# Designing a minibinder for a phosphohistidine phosphatase

The target is phosphohistidine phosphatase from Flavobacterium croceum.

Target sequence: MKQIILFRHAKSSWELGVSDKQRTVLEEGKLQTRKVALASKKHINADFYFISSTATRALQTAQIALNVWDIPVESLIIKDEYYTFNLHQLVENIKALPQNASTVVIFGHNEAFTDFVNKYGSEFIDNVPTSGFVQIDFKIQEWNSLQKGVTTKIIFLKEIS

Starting binder: VEEDDDEEKELLALEKREKENVAKFAALVFERFAESGEDDESVEKWIAAMLKDAKKNRKRERR

Predicted structure:
């Protein structure tokens, strides 16, 4: 059994003169991330793999979530290939995960996340919101055998607040 | 009322711990960028963005 947890980066600024990769998280986004991380804490174990995109907003989101979950930040794996908006690239990244990584938390981006949930999950969603948490369980032995799984957890606090 | 007060206190404590750990996290990310083969320009821009964000968060944003 393999599991993917998608954690979309928090609500971020749109400043002139700042590249997309360097956009930072807003205070509103930080609060939303703390709330989602707190709501998901009971589902998080220290032996999970934690991977972030190299984008500033994803790294900031990961730092907040790991802080709430009491996971050492040294556990975070930072990989540029996860800075992608493309479903096919995200799927290739997941298929290349280590075989001993049974549950992997990915801090990343839309539209790759929304598309992944709709293609590889069991529930249709319009959108994975910023700071959104989605878990999908896969009945597979190896990551390179990735196939349609079951969406088992959705934690979205943005629409409530 | 009591439950709302407990959640608020927990969120404030988490925010405080988060802010206290930002410098440690920035150092970790710098080290990991060097290990991953990220170019120097990307690393510098990331560090600058994190430090700018920390200063911005110390300012009041209710203007």
């Amino acid at each position: 059994m393999k599991q993917i947890i998608l954690f979309r980066h928090a609500k971020s600024s749109w400043e002139l003169g700042v590249s997309d990769k360097q956009r930072t998280v807003l205070e509103e986004g930080k609060l939303q991330t703390r709330k989602v991380a707190l709501a998901s804490k009971k589902h998080i174990n220290a032996d999970f793999y934690f991977i972030s995109s190299t984008a500033t907003r994803a790294l900031q989101t990961a730092q907040i979530a790991l802080n709430v979950w009491d996971i050492p930040v040294e556990s975070l794996i930072i990989k540029d290939e996860y800075y992608t908006f493309n479903l096919h690239q995200l799927v290739e990244n997941i298929k290349a995960l280590p075989q001993n990584a049974s549950t992997v938390v990915i801090f990343g981006h839309n539209e790759a996340f929304t598309d992944f949930v709709n293609k590889y999950g069991s529930e249709f969603i319009d959108n994975v919101p910023t700071s959104g948490f989605v878990q999908i369980d896969f009945k597979i032995q190896e990551w390179n055998s990735l196939q349609k799984g079951v969406t088992t957890k959705i934690i979205f606090l943005k629409e409530i607040s | 009322v009591e439950e709302d007060d407990d959640e608020e206190k927990e969120l404030l404590a988490l925010e405080k711990r988060e802010k206290e750990n930002v410098a440690k996290f920035a150092a970790l990310v710098f080290e990991r960028f060097a290990e991953s083969g990220e170019d120097d320009e990307s690393v510098e821009k990331w560090i600058a963005a994190m430090l700018k964000d920390a200063k911005k968060n110390r300012k009041r944003e209710r203007r």

Every structure and outcome here is a computed prediction, and no affinity has been measured.

1. Binder Lys52, in the second helix, has no stable contact with the target. What does K52A do? Predicted affinity holds steady, and the starting binder remains the working design. Alanine makes no lasting contact either, so this position probably contributes little.

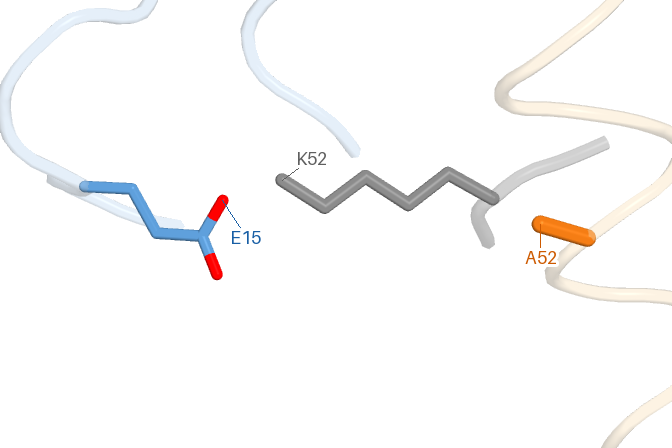
K52A near target Glu15, with the old side chain gray, the new one orange and target residues blue. The close-ups each come from a single predicted structure, whose polar contacts are dashed; a bond that most other predictions lack is treated as absent in the text.

2. In the binder's first helix, Glu18 forms a salt bridge with target Arg34, a backbone hydrogen bond to Gln63 and a contact with Ile64, while Val29 rests on target Leu59 and Ile78. How does E18T+V29L fare? It comes out far behind in the prediction and is dropped. No reliable binding arrangement emerges. Lost charge pairing or added bulk could be responsible, but this candidate cannot separate them.

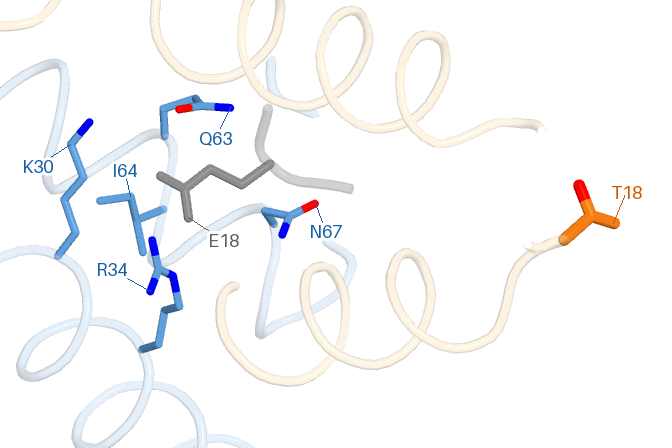
E18T, overlaid on the earlier pose, with target Arg34, Gln63 and Ile64.

3. Binder Ala49, in the second helix, only grazes target Thr24. What follows from A49R? Predicted affinity rises, and this becomes the working design. Arginine lies against target Gln22 and hydrogen-bonds to its backbone, apparently reaching a loop that alanine is too short to use.

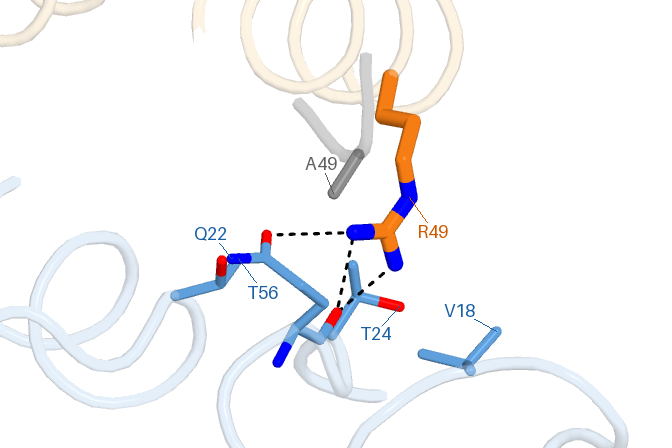
A49R with target Val18, Gln22 and Thr24.

4. Late in the first helix, binder Arg32 hydrogen-bonds to target Leu76's backbone and leans on Ile78, while binder Ser36 has no regular partner. Does R32Q+S36E change anything? The prediction is level, so neither substitution is kept. Glutamine bonds to the backbones of both target residues, and glutamate brushes target Thr54 and Ile78. Position 32 seems not to need a positive charge.

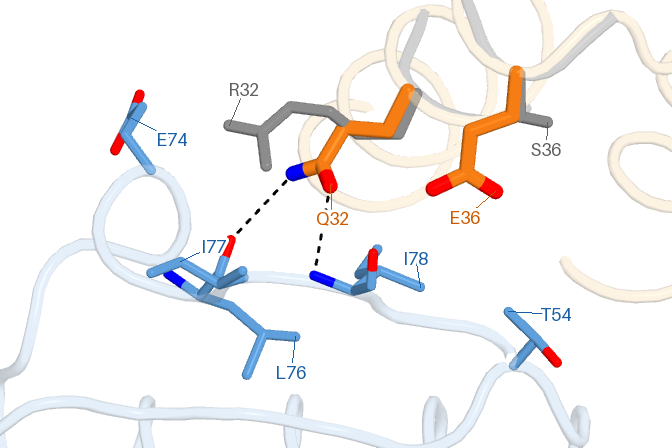
R32Q+S36E with target Thr54, Leu76 and Ile78.

5. Next to that same arginine, binder Phe33 touches target Thr54. What about R32I+F33L? Predicted affinity is again about the same, and the working design stands. Isoleucine keeps the Ile78 contact without the hydrogen bond, and leucine finds no steady partner, suggesting a forgiving edge of the interface.

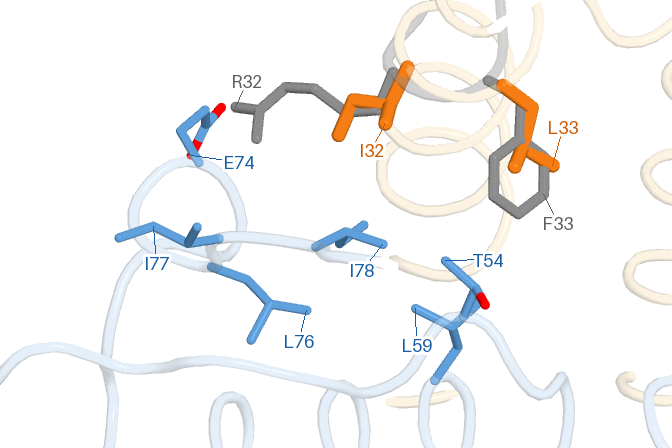
R32I+F33L with target Thr54, Leu76 and Ile78.

6. How does E18I fare, replacing the binder glutamate that meets target Arg34, Gln63 and Ile64? The candidate is predicted to bind far more weakly and is discarded. Its placement on the target becomes uncertain. Like threonine, isoleucine is uncharged and branches near the backbone, so the likely loss is the reach and charge needed for Arg34.

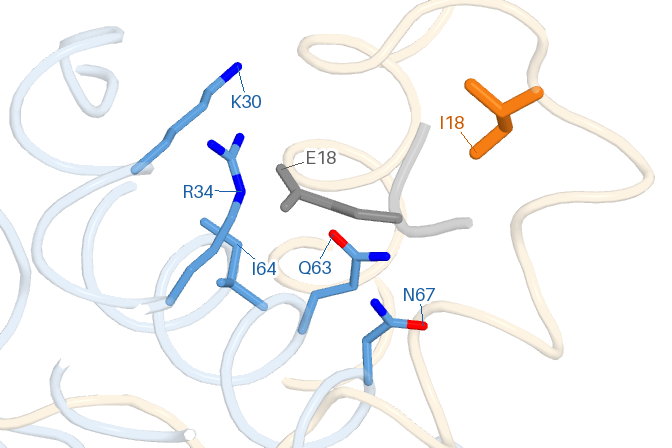
E18I, overlaid on the earlier pose, with target Arg34, Gln63 and Ile64.

7. Binder Arg17, in the first helix, hydrogen-bonds to target Asn67 and pairs with Asp70, while binder Met50, in the second, packs against target Gln60. What does R17H+M50H bring? Predicted affinity falls, and the pair is set aside. His17 retains one hydrogen bond to Asn67 but loses the salt bridge, and His50 scarcely reaches Gln60. Both histidines may be too short or rigid, though neither can be singled out.

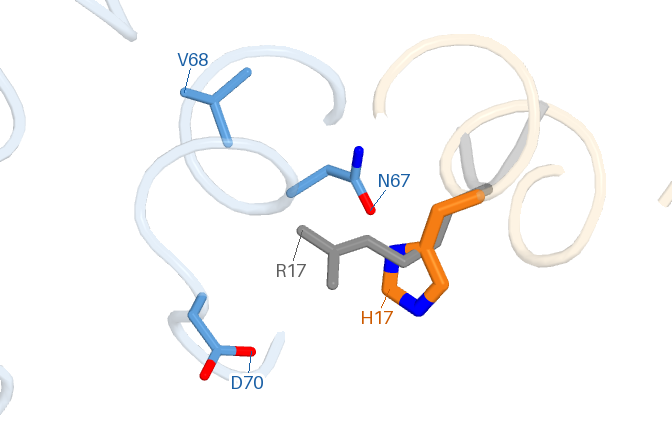
R17H with target Asn67, Val68 and Asp70.

8. Binder Glu38, in the loop, has no steady contact, and binder Trp46, in the second helix, hydrogen-bonds to target Thr56 and covers it and Leu59. Where does E38I+W46Q land? It comes out ahead in the prediction and becomes the working design. Gln46 bonds to target Thr56 and the backbone of Thr54, Ile38 skims target Thr54 and Asp80, and binder Arg49 gains a salt bridge with target Glu15. The added hydrogen bonding may help, as may removing a negative charge near Asp80, but the two substitutions share the credit.

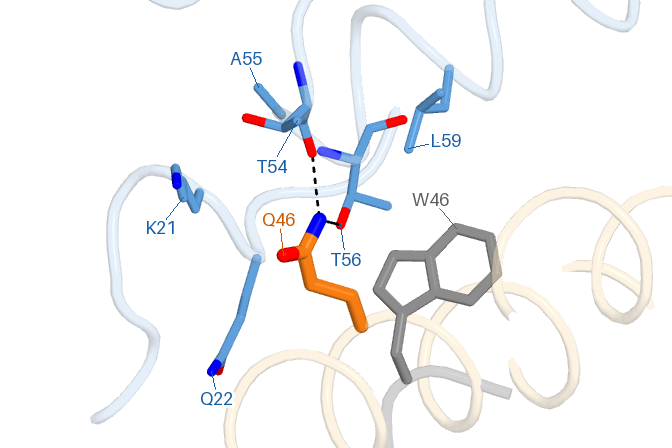
W46Q with target Thr54, Thr56 and Leu59.

9. In the first helix, binder Leu14 lies against target Leu38 and Val68, with a backbone hydrogen bond to Asn67, and binder Phe25 sits among target Leu59, Gln63, Val73 and Leu76. How does L14N+F25Y compare? Predicted affinity falls sharply, and the candidate is dropped. It has no dependable docked structure. Both substitutions put polar groups into largely hydrophobic surroundings, so either could be the cause.

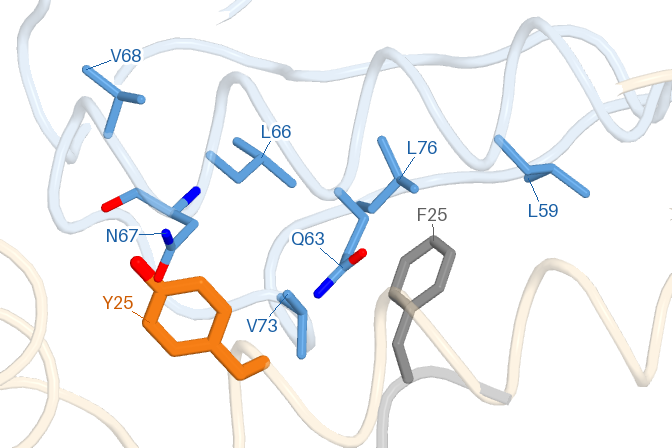
F25Y, overlaid on the earlier pose, with target Leu59, Gln63, Val73 and Leu76.

10. Binder Phe33 now touches target Thr54, Leu59 and Ile78. What does F33L do alone? The prediction hardly moves, and phenylalanine stays. Leucine keeps only Thr54, while binder Ile38 settles against target Thr54 and Asp80, perhaps compensating for the missing ring.

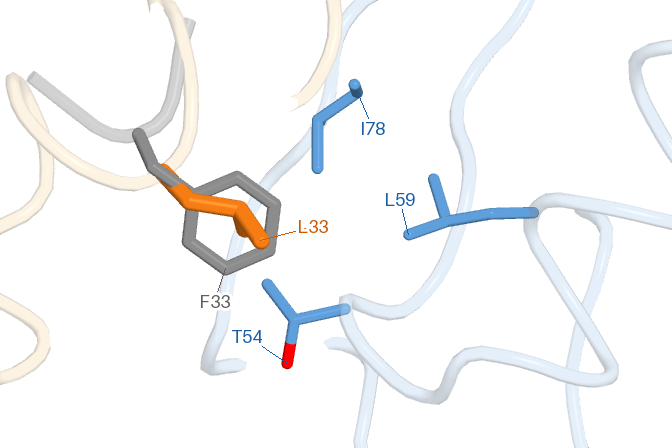
F33L with target Thr54, Leu59 and Ile78.

11. Binder Leu28, in the first helix, rests on target Val73 and Glu74. What is the effect of L28Y? Predicted affinity is essentially unchanged, so leucine is retained. Tyrosine extends to target Leu76 and Ile78 and hydrogen-bonds to the backbones of Glu74 and Leu76. Binder Arg32 loses its bonds to those same backbones, so the gain may be merely an exchange.

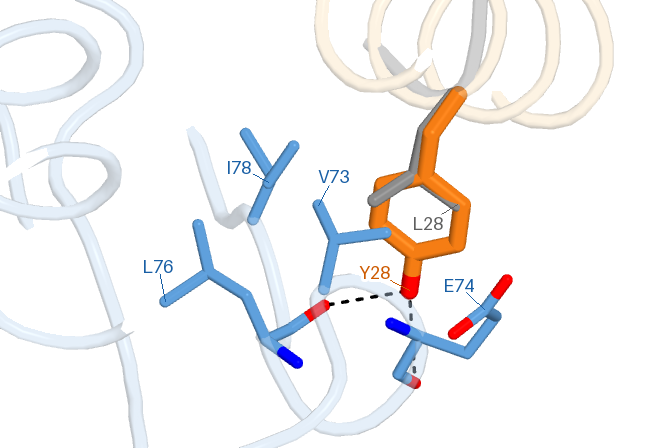
L28Y with target Val73, Glu74, Leu76 and Ile78.

12. Binder Arg17 engages target Asn67 and Asp70, and binder Phe33 touches target Thr54, Leu59 and Ile78. How does R17Q+F33L do? It draws level in the prediction and is not adopted. Gln17 only brushes Asn67, and Leu33 keeps Thr54. The Asp70 salt bridge therefore looks dispensable, and its loss alone probably does not explain candidate 7.

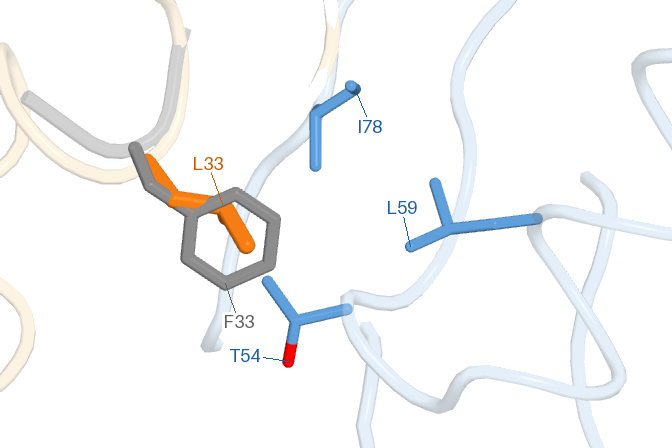
F33L with target Thr54, Leu59 and Ile78.

13. Binder Leu14 packs against target Leu38 and Val68, and binder Gln46 hydrogen-bonds to target Thr54 and Thr56. What happens with L14W+Q46L? The candidate is predicted to bind much more weakly and is discarded. The complex cannot be modelled with confidence. Tryptophan may crowd its site, and leucine's side chain cannot hydrogen-bond, but their shares are unknown.

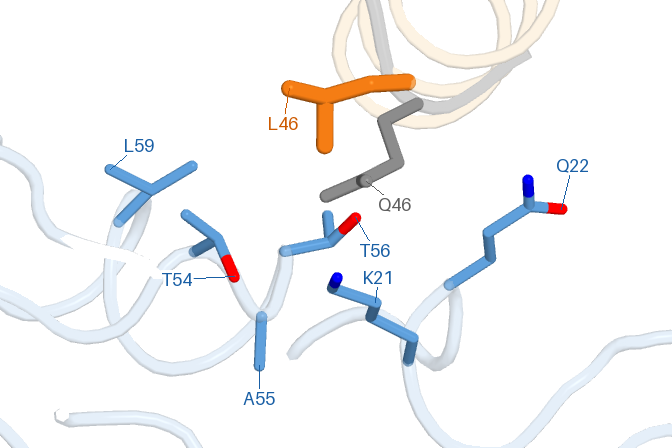
Q46L with target Thr54, Thr56 and Leu59.

14. What does L14K do at the binder's contact with target Leu38 and Val68? It comes out far behind in the prediction, and leucine stays. Again no trustworthy pose appears. Lysine would bring charge to a hydrophobic patch near target Arg34 and Lys35. Together with the asparagine and tryptophan candidates, this suggests a need for a nonpolar side chain of moderate size.

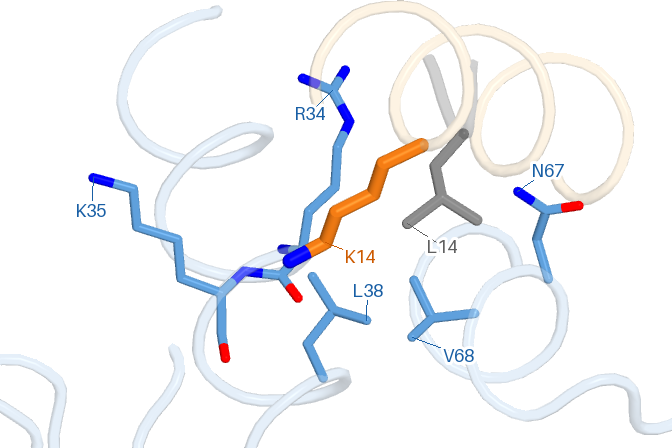
L14K, overlaid on the earlier pose, with target Arg34, Lys35, Leu38 and Val68.

15. Binder Ser42, in the second helix, has no consistent target contact. How does S42E fare? It is predicted to bind more tightly and becomes the working design. Glutamate hydrogen-bonds to target Ser19 and Gln22, and binder Gln46 gains contacts with target Lys21 and Gln22. The longer side chain probably helps secure this helix against the target.

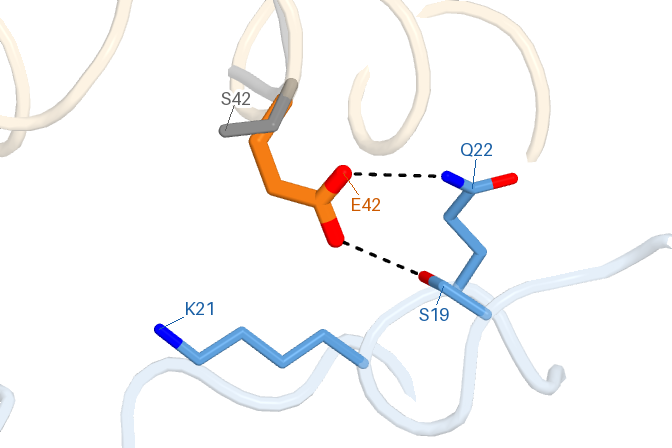
S42E with target Ser19, Lys21 and Gln22.

16. Binder Val29 sits against target Leu59 and Ile78. What does V29L do by itself? Predicted affinity falls steeply, and valine is kept. Leucine touches only Leu59, and binder Gln46 loses its new contacts with target Lys21 and Gln22. The extra bulk may shift the binder out of position. Either substitution in candidate 2 could thus have contributed to its result.

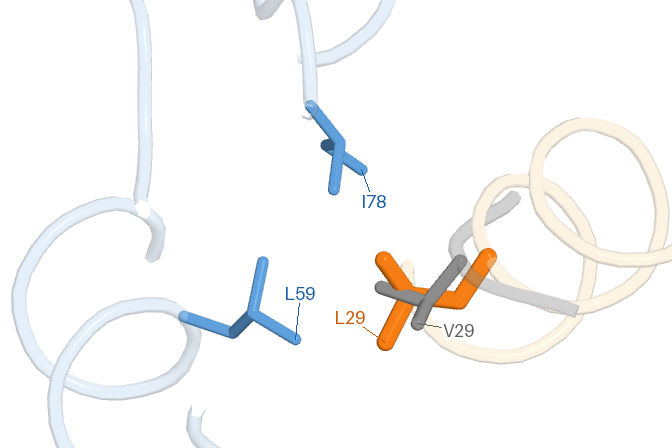
V29L with target Leu59 and Ile78.

17. Binder Leu28 still contacts target Val73 and Glu74. How does L28Y compare now that Glu42 is present? The prediction is a tie, leaving the working design unchanged. Tyrosine makes the same added contacts as before, while binder Arg32 loses its bond to target Glu74's backbone, again suggesting a trade.

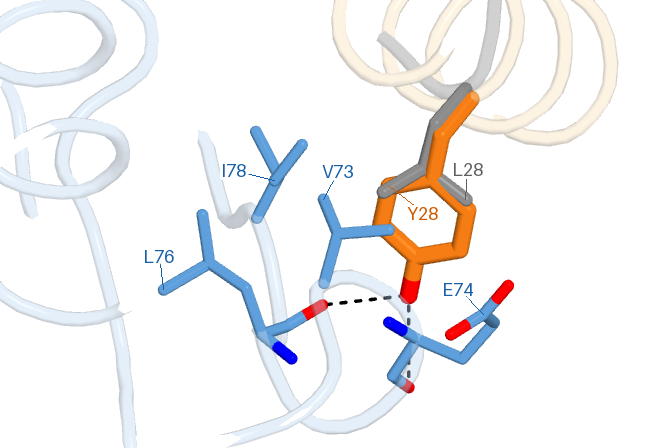
L28Y with target Val73, Glu74, Leu76 and Ile78.

The best design is candidate 15, carrying E38I+S42E+W46Q+A49R. It comes out far ahead of the starting binder in the prediction, with a confidently modelled interface.

Final binder: VEEDDDEEKELLALEKREKENVAKFAALVFERFAESGIDDEEVEKQIARMLKDAKKNRKRERR

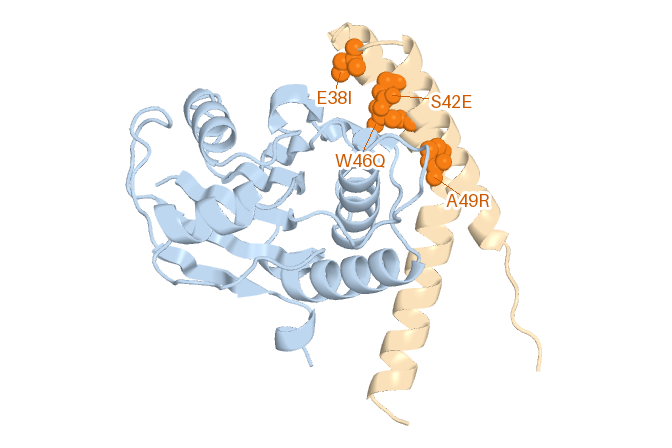
The final complex, with the target pale blue, the binder pale orange and side chains that differ from the start as orange spheres.

For this target, the predictions favor a first helix that keeps leucine at 14 against target Leu38 and Val68, glutamate at 18 opposite target Arg34, and compact valine at 29 against target Leu59 and Ile78. Binder Phe25 also appears worth keeping, although it was never changed alone. On the second helix, they favor long polar side chains around target Gln22: Glu42, Arg49 and Gln46, the last adopted together with Ile38 in the loop.

Binder positions 28, 32, 33, 36 and 52 tolerate the substitutions tried, and 17 accepts glutamine. The predictions argue against charge at 14, and less certainly polarity or bulk there, as well as losing the glutamate at 18, enlarging 29, or placing histidines at both 17 and 50.